A protein surface that mixes oily side chains with polar and charged ones poses a double problem: a binder has to cover the greasy parts while leaving each polar group either a partner or access to water. The site on this target, a PTS EIIB type-3 domain-containing protein from the Terrabacteria group, was such a mixture, with methionine and leucine lying near glutamine, lysine and arginine.

Target sequence: MRRISAVIFCASAMSSSMIVDALRETAPKNGIEMDICCYASLRYRTCDFGCVDIVLLAPQVKGQLDDIKKYAAEKGYPGLPFMVIPMREYGLAKADAILQAMLKLLPEADQ

Starting minibinder, 72 residues: SPSEVTREDLIAGIEASAEFIEVIKRTRSASLAIFVVNFLKFLVMESKGDPELHREAKRLAREAQRELKKIQ

The two are predicted to dock like this:
């Protein structure tokens, strides 16, 4: 089973919990072991970007994308994929669509 | 700009919220209602510069809050 580790930056540590729960539920149906949590975007400087394969941003914190991405690059992760969750998919908790968009941004698994 | 909430984003969020309000009415899910109420609070803030969308976001926010109160 493919393993993917992710973080969702959101307005508070709990505001995207429905999205986290939905992704945890749908990932095994797609052959994926998902390790994912919410993270308060205000505290992004405390995030360990070495522990994740992809960073998601809730649409509410879209304006912090450039700052967080620059910080991750400064910490040694300039190639780390970032995805802003589209407003409709977020608002409808469309976990399957979000997962497929994540997969398009992830490097292929080692051959 | 990639960092800004666009008018298209606001329309999409409002349409999504309207859909989920109907789901709340059918399912009586408190967790879904809380999610939609918080999402609409964000949309109300971001739509202040667009009177049409601001009015619609506020209308949906009041409706979602009423549904949440019925559940709680």
């Amino acid at each position: 089973m493919r393993r993917i580790s992710a973080v969702i930056f959101c307005a508070s540590a709990m505001s995207s919990s429905m999205i986290v729960d939905a992704l945890r539920e749908t990932a095994p149906k797609n052959g994926i072991e998902m390790d994912i949590c919410c993270y308060a975007s205000l505290r992004y400087r405390t995030c360990d970007f070495g522990c994740v394969d992809i960073v998601l941003l809730a649409p509410q914190v879209k304006g912090q994308l450039d700052d967080i991405k620059k910080y991750a690059a400064e910490k040694g992760y300039p190639g780390l994929p970032f995805m802003v969750i589209p407003m409709r998919e977020y608002g409808l908790a469309k976990a399957d669509a979000i997962l497929q968009a994540m997969l398009k941004l992830l490097p292929e698994a080692d051959q | 700009s990639p960092s800004e909430v666009t008018r298209e984003d606001l329309i999409a969020g409002i349409e999504a919220s309207a859909e989920f309000i109907e789901v709340i009415k059918r399912t009586r899910s408190a967790s879904l209602a809380i999610f939609v109420v918080n999402f609409l609070k964000f949309l109300v803030m971001e739509s202040k510069g667009d009177p049409e969308l601001h009015r619609e976001a506020k209308r949906l926010a009041r409706e979602a809050q009423r549904e949440l109160k019925k559940i709680q």

All structures and binding effects described here were computed rather than measured, so however plausible, they remain predictions.

At the start, the binder's first helix lay against target residues M87, R88 and G91 to A93, while its second also reached target M18, I19, Q60 and Y90. Its N-terminal loop ran beside target K62 and G63.

## Mutant 1: F to Q at position 42

With this swap, the predicted grip on the target loosened greatly. F42, on the binder's second helix, had rested against target Q60 and M87. The glutamine mutant could not be placed reliably, so its contacts offered no explanation.

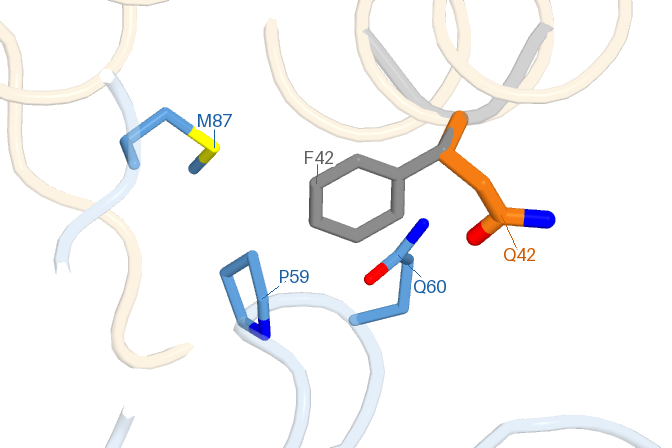
F to Q at position 42, overlaid on the earlier pose, with the old side chain in gray, the new one in orange, and target P59, Q60 and M87 in blue. Dashes in these pictures mark polar contacts in a single prediction; the text counts only contacts that most of the models share.

## Mutant 2: F to I at position 42

In the isoleucine mutant, the modelled interaction was much weakened. No dependable binding arrangement emerged. Isoleucine is oily like the ring it replaced, which suggested that hydrophobicity alone was not enough beside target Q60 and M87.

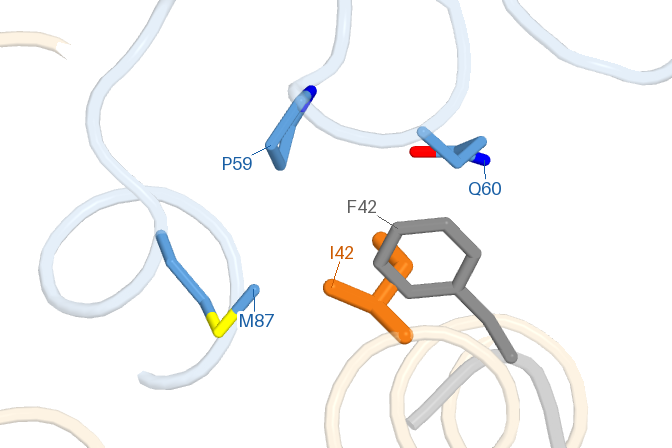
F to I at position 42, beside target P59, Q60 and M87.

## Mutant 3: A to Q at position 12

Predicted affinity went down. A12, on the binder's first helix, had sat against target R88. A longer side chain may have lacked room there, although the mutant's position was too uncertain to show this.

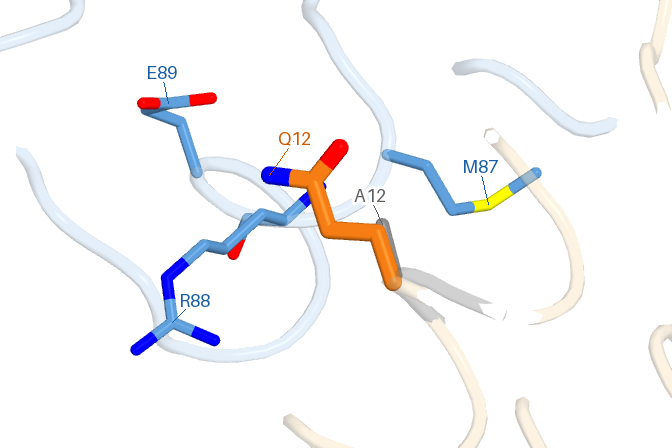
A to Q at position 12, overlaid on the earlier pose, with target M87, R88 and E89.

## Mutant 4: F to T at position 39

Next to the best design so far, still the start, this mutant was predicted to bind worse. F39, on the binder's second helix, had covered target M87, Y90 and G91. The new complex was poorly defined, but small, polar threonine probably could not span that patch.

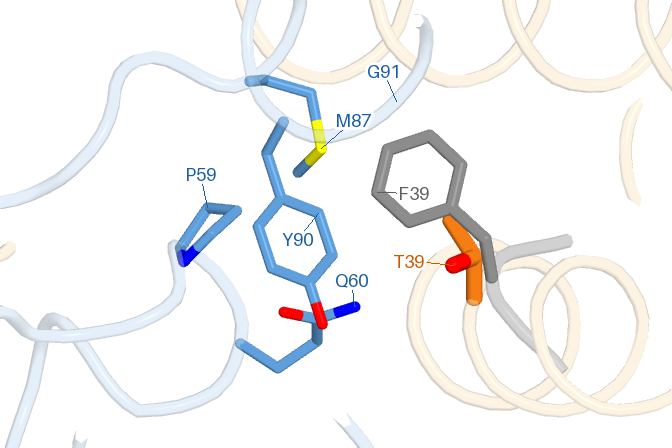
F to T at position 39, with target Q60, M87, Y90 and G91.

## Mutant 5: F to S at position 42

The computed grip loosened, though less than with glutamine or isoleucine. Serine removed the ring that had touched target Q60 and M87, and no trustworthy structure showed whether its hydroxyl found a partner.

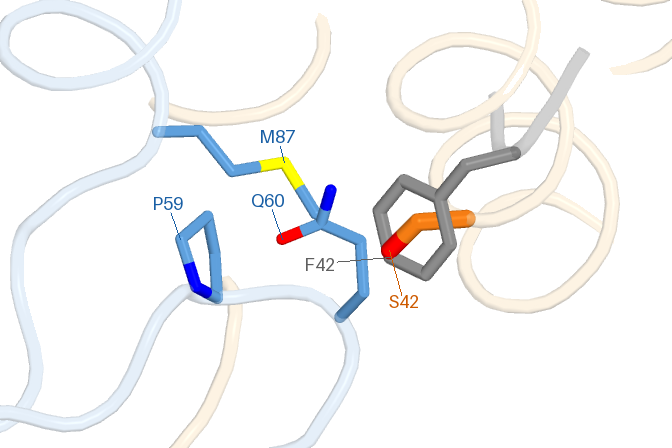
F to S at position 42, near target P59, Q60 and M87.

## Mutant 6: F to R at position 42

With arginine, the predicted interaction was severely weakened. The binder's placement was unresolved. A long, positively charged side chain may have been a poor match for the spot by target Q60 and M87.

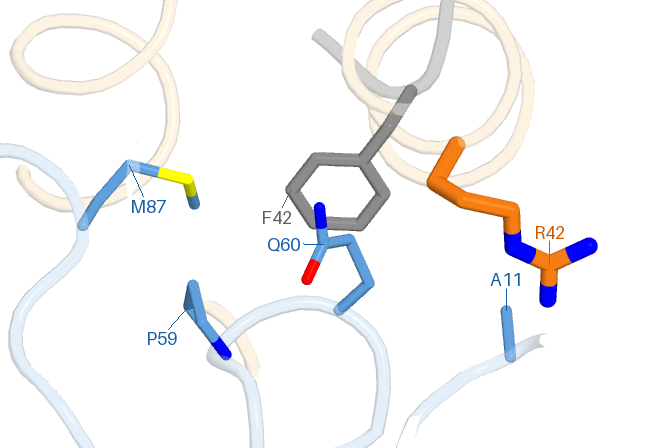
F to R at position 42, with target A11, P59, Q60 and M87.

## Mutant 7: F to D at position 42

Predicted affinity went up, and the swap was carried forward. Binder D42 gave up the ring's contact with target M87 but stayed against target Q60 and formed a hydrogen bond to it. Elsewhere, binder F35 lost touch with target I19.

A carboxylate can accept a hydrogen bond from a glutamine amide, and aspartate apparently had suitable reach. Since glutamine and serine had both fared worse than phenylalanine, the gain seemed to depend on particular geometry or charge, beyond simple polarity.

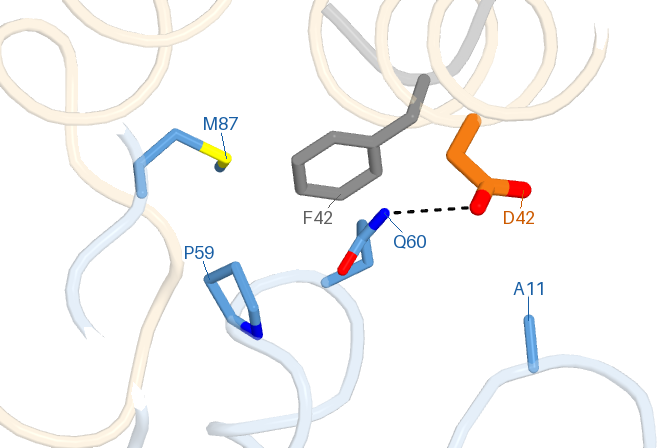
F to D at position 42, with target A11, P59, Q60 and M87.

## Mutant 8: F to W at position 20

Compared with the best design so far, now carrying D42, this mutant was expected to bind far worse. F20, on the binder's first helix, had lain on target G91 and L92. Tryptophan's double ring may have been too bulky, though no reliable complex was available to confirm a clash.

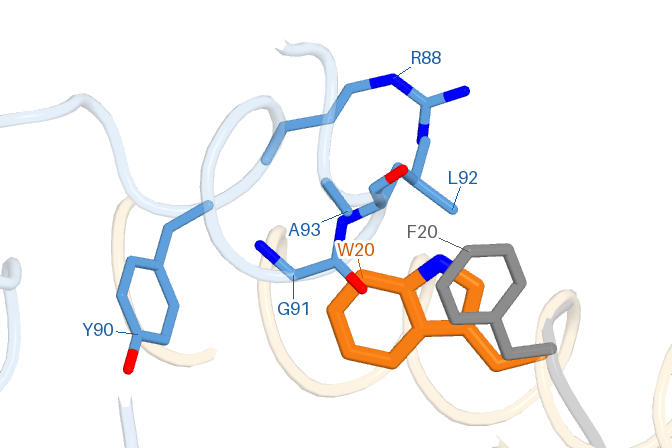
F to W at position 20, overlaid on the earlier pose, with target G91, L92 and A93.

## Mutant 9: F to W at position 39

The modelled grip loosened sharply, and the mutant had no well-defined seat on the target. With both a smaller residue and a larger aromatic faring poorly, the patch at target M87, Y90 and G91 appeared sensitive to side-chain shape.

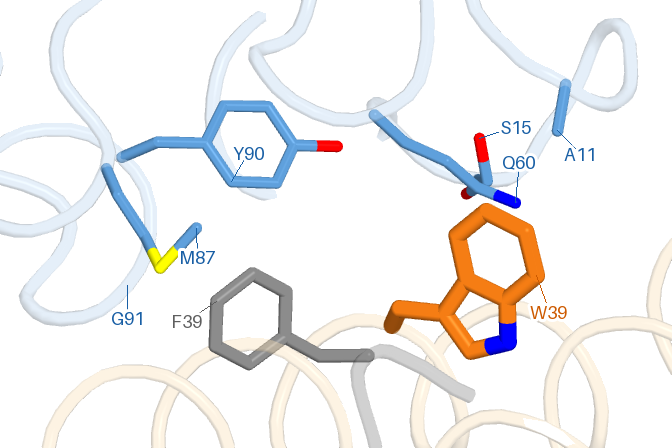
F to W at position 39, among target S15, Q60, M87, Y90 and G91.

## Mutant 10: S to E at position 31

In this mutant, the computed interaction was greatly weakened. S31, on the binder's second helix, had only grazed target M18. Glutamate's contacts could not be established, but its charge may have been unwelcome near that methionine or the acidic target D21.

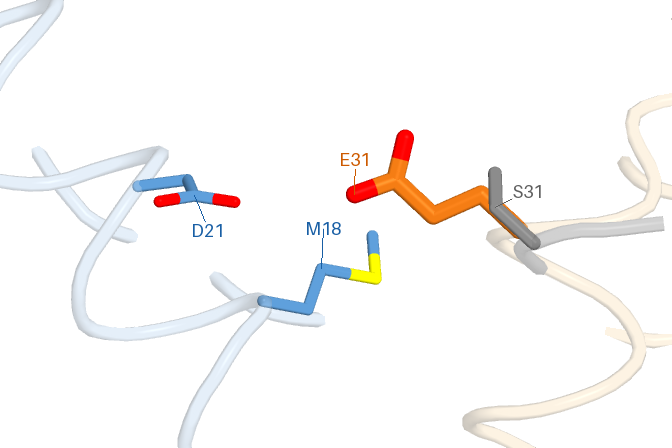
S to E at position 31, near target M18 and D21.

## Mutant 11: F to Q at position 20

Predicted affinity rose steeply, and Q20 joined D42 in the best design so far. Where phenylalanine had simply leaned on target G91 and L92, glutamine kept the L92 contact and made a hydrogen bond to the G91 backbone. Binder F35 also regained target I19.

Glycine has no side chain to shield its backbone, so its polar groups are often accessible. Glutamine probably suited this spot because its amide could pair with that backbone while its slim stem lay against the leucine, a combination that neither aromatic residue was seen to offer.

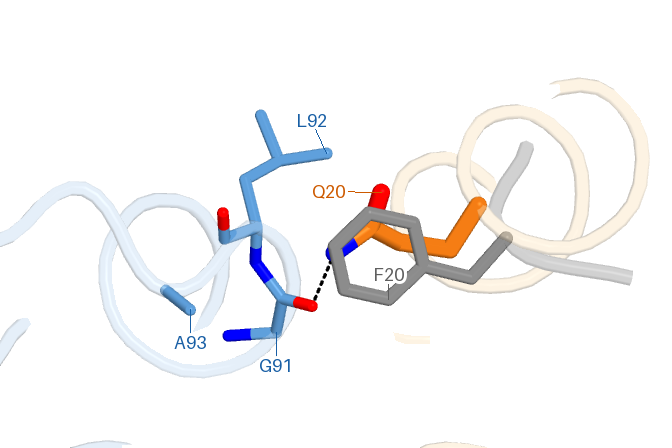
F to Q at position 20, with target G91, L92 and A93.

## Mutant 12: G to V at position 13

The predicted grip became far looser. G13, on the binder's first helix, had scarcely brushed target M87, whereas valine pressed on target R88 and the binder shifted. Binder D9 left target K62 and M87 for a salt bridge with target R88, binder E4 lost its hydrogen bond to target K62, and binder V5 met target M87.

Glycine's smallness probably let the helix sit close, and the new contacts did not appear to repay the displacement.

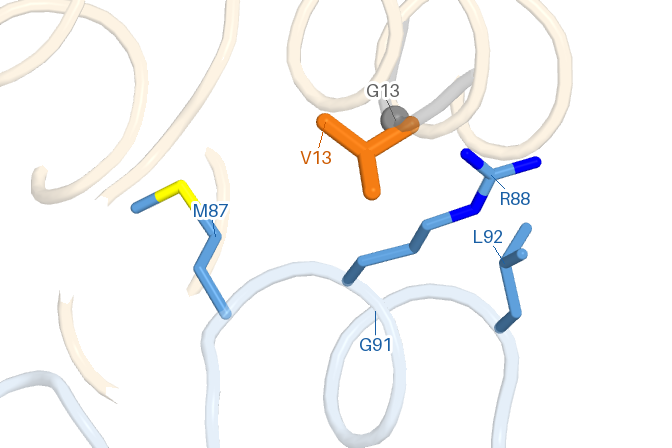
G to V at position 13, with the old binder laid onto the new pose beside target M87, R88, G91 and L92.

## Mutant 13: E to T at position 4

The modelled interaction was essentially preserved, and the swap was not kept. In the binder's loop, E4 had touched target K62 and G63, with a backbone hydrogen bond to K62. Threonine retained only the G63 contact, suggesting that this link to the lysine contributed little.

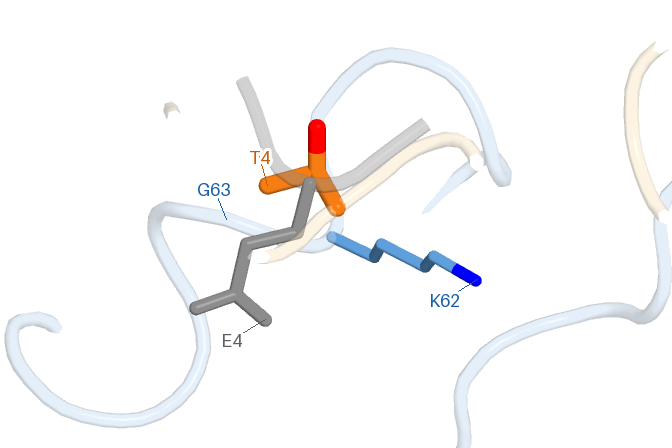
E to T at position 4, beside target K62 and G63.

## Mutant 14: F to M at position 35

Against the best design so far, this mutant was predicted to bind far worse. From the binder's second helix, F35 had bridged target M18 and I19 on one side and Y90 and G91 on the other. Methionine kept target M18 but otherwise moved to L92 and A93.

Contacts changed along the first helix too: binder A12, A16 and E19 lost their packing against target M87, G91 and L92 respectively, while A16 gained target R88. A flexible chain apparently could not replace the broad, rigid ring.

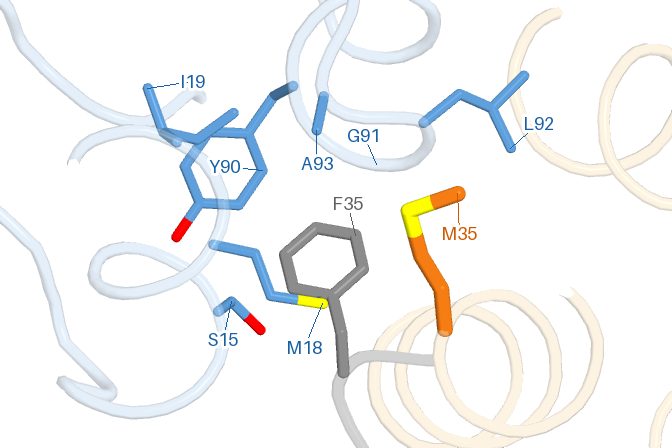
F to M at position 35, among target M18, I19, Y90, G91, L92 and A93.

## Mutant 15: L to W at position 32

Predicted affinity fell. L32, on the binder's second helix, had rested on target M18. Tryptophan kept that contact and reached target A93, but binder F35 came away from target G91. The extra bulk may have disturbed a more valuable neighbor one helical turn away.

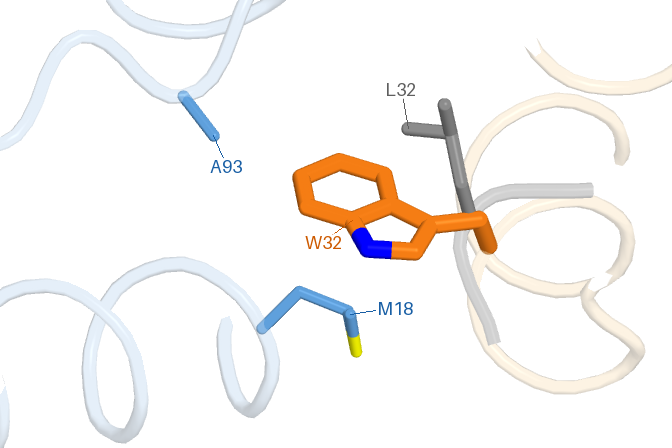
L to W at position 32, with target M18 and A93.

## Mutant 16: D to M at position 9

This mutant was expected to bind about as well as the best design so far, which stayed unchanged. D9, on the binder's first helix, had formed a salt bridge with target K62 and touched target M87. Methionine lay against target P59, K62 and M87, while binder E4 lost its hydrogen bond to that lysine and binder A12 its contact with M87. The added nonpolar contact seemed roughly to offset the losses.

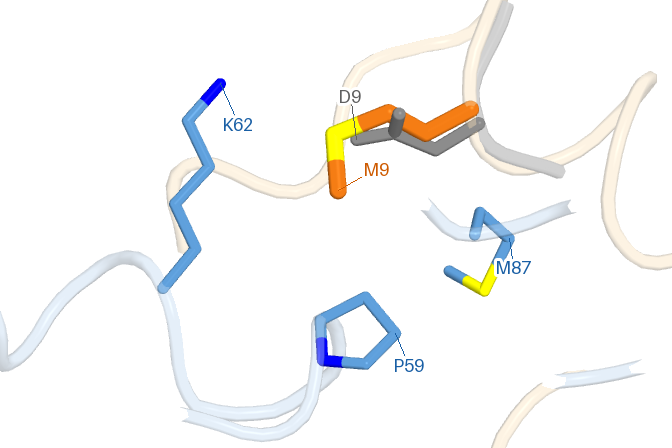
D to M at position 9, with target P59, K62 and M87.

## Mutant 17: F to R at position 39

The computed grip slackened drastically, and no credible docked arrangement remained. Burying a charge against target M87, Y90 and G91 would probably be costly, and arginine, like threonine and tryptophan, lacked phenylalanine's shape.

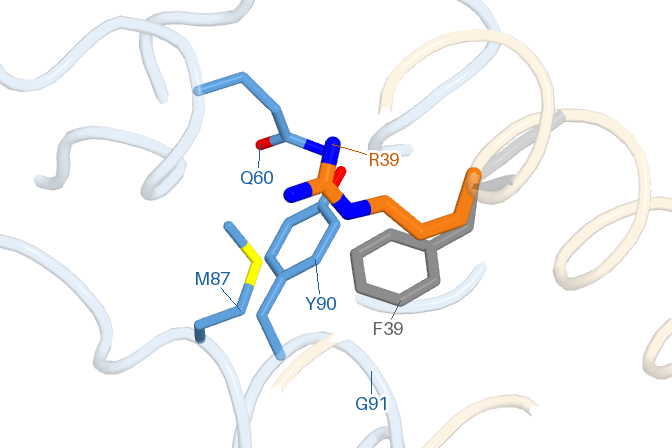
F to R at position 39, overlaid on the earlier pose, with target Q60, M87, Y90 and G91.

## Mutant 18: E to L at position 46

The predicted interaction was strengthened, and L46 was kept alongside Q20 and D42. E46, one turn beyond D42 on the binder's second helix, had hardly reached target Q60, whereas leucine settled against it. Glutamine has a nonpolar stem beneath its amide, and leucine may have covered some of it without the cost of stripping water from a charge.

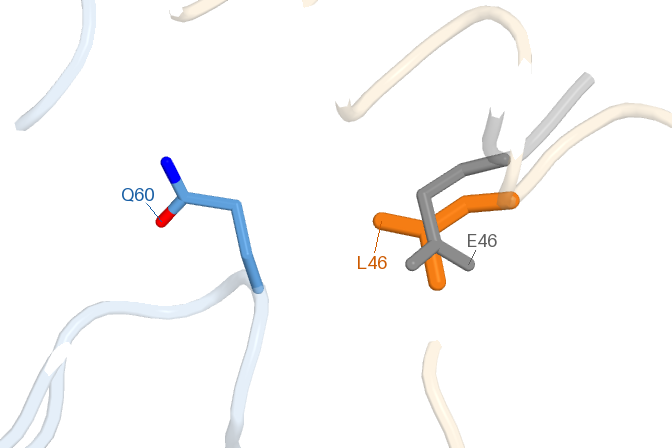
E to L at position 46, beside target Q60.

## Mutant 19: S to T at position 3

Predicted affinity stayed about the same, so serine remained. Either residue in this binder loop made a backbone-to-backbone hydrogen bond with target G63, which needs no particular side chain. Threonine also touched target L65, to no evident benefit.

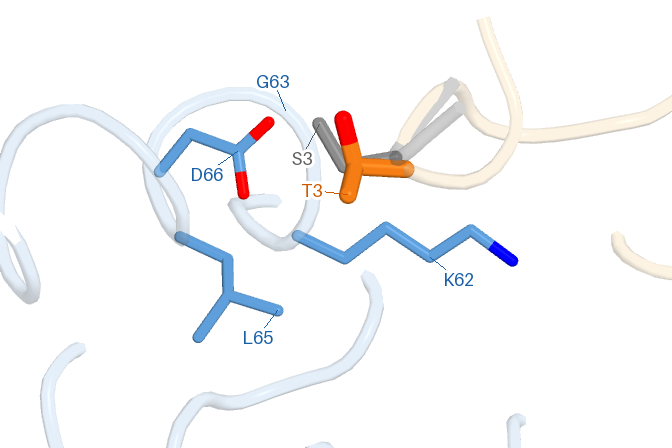
S to T at position 3, near target K62, G63, L65 and D66.

## The resulting design

The best design overall combined F to Q at position 20, F to D at position 42 and E to L at position 46. It was predicted to bind far better than the start, with a confidently modelled interface.

Final sequence: SPSEVTREDLIAGIEASAEQIEVIKRTRSASLAIFVVNFLKDLVMLSKGDPELHREAKRLAREAQRELKKIQ

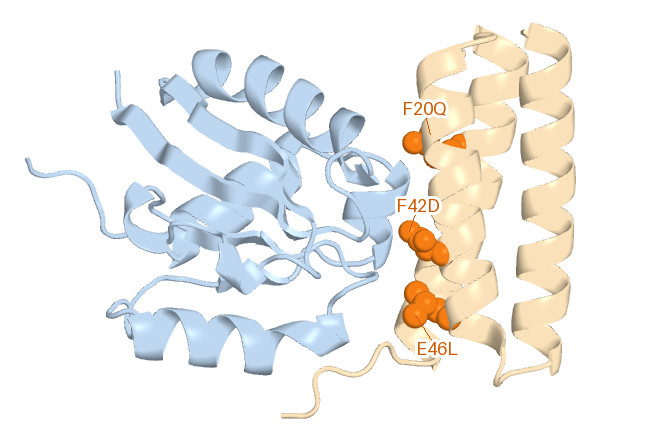
The whole final complex, with the target in pale blue, the binder in pale orange and the side chains that differ from the start as orange spheres.

## What this target wants from a binder

The predictions favored a hydrophobic center of closely matched shape: binder F35 across target M18, I19, Y90 and G91, binder F39 over target Q60, M87, Y90 and G91, and binder L32 on target M18. Around it they favored glutamine at position 20 to hydrogen-bond with the target's G91 backbone, and aspartate at 42 with leucine at 46 to engage target Q60. Binder D9 and E19 formed salt bridges with target K62 and R88, although position 9, like loop positions 3 and 4, tolerated the swap tried.

The predictions disfavored replacing either central phenylalanine, enlarging binder A12 or G13, and placing tryptophan at 20 or 32, glutamate at 31, or glutamine, isoleucine, serine or arginine at 42. Added contacts tended to help when they suited a specific target group and left the binder's overall seating intact.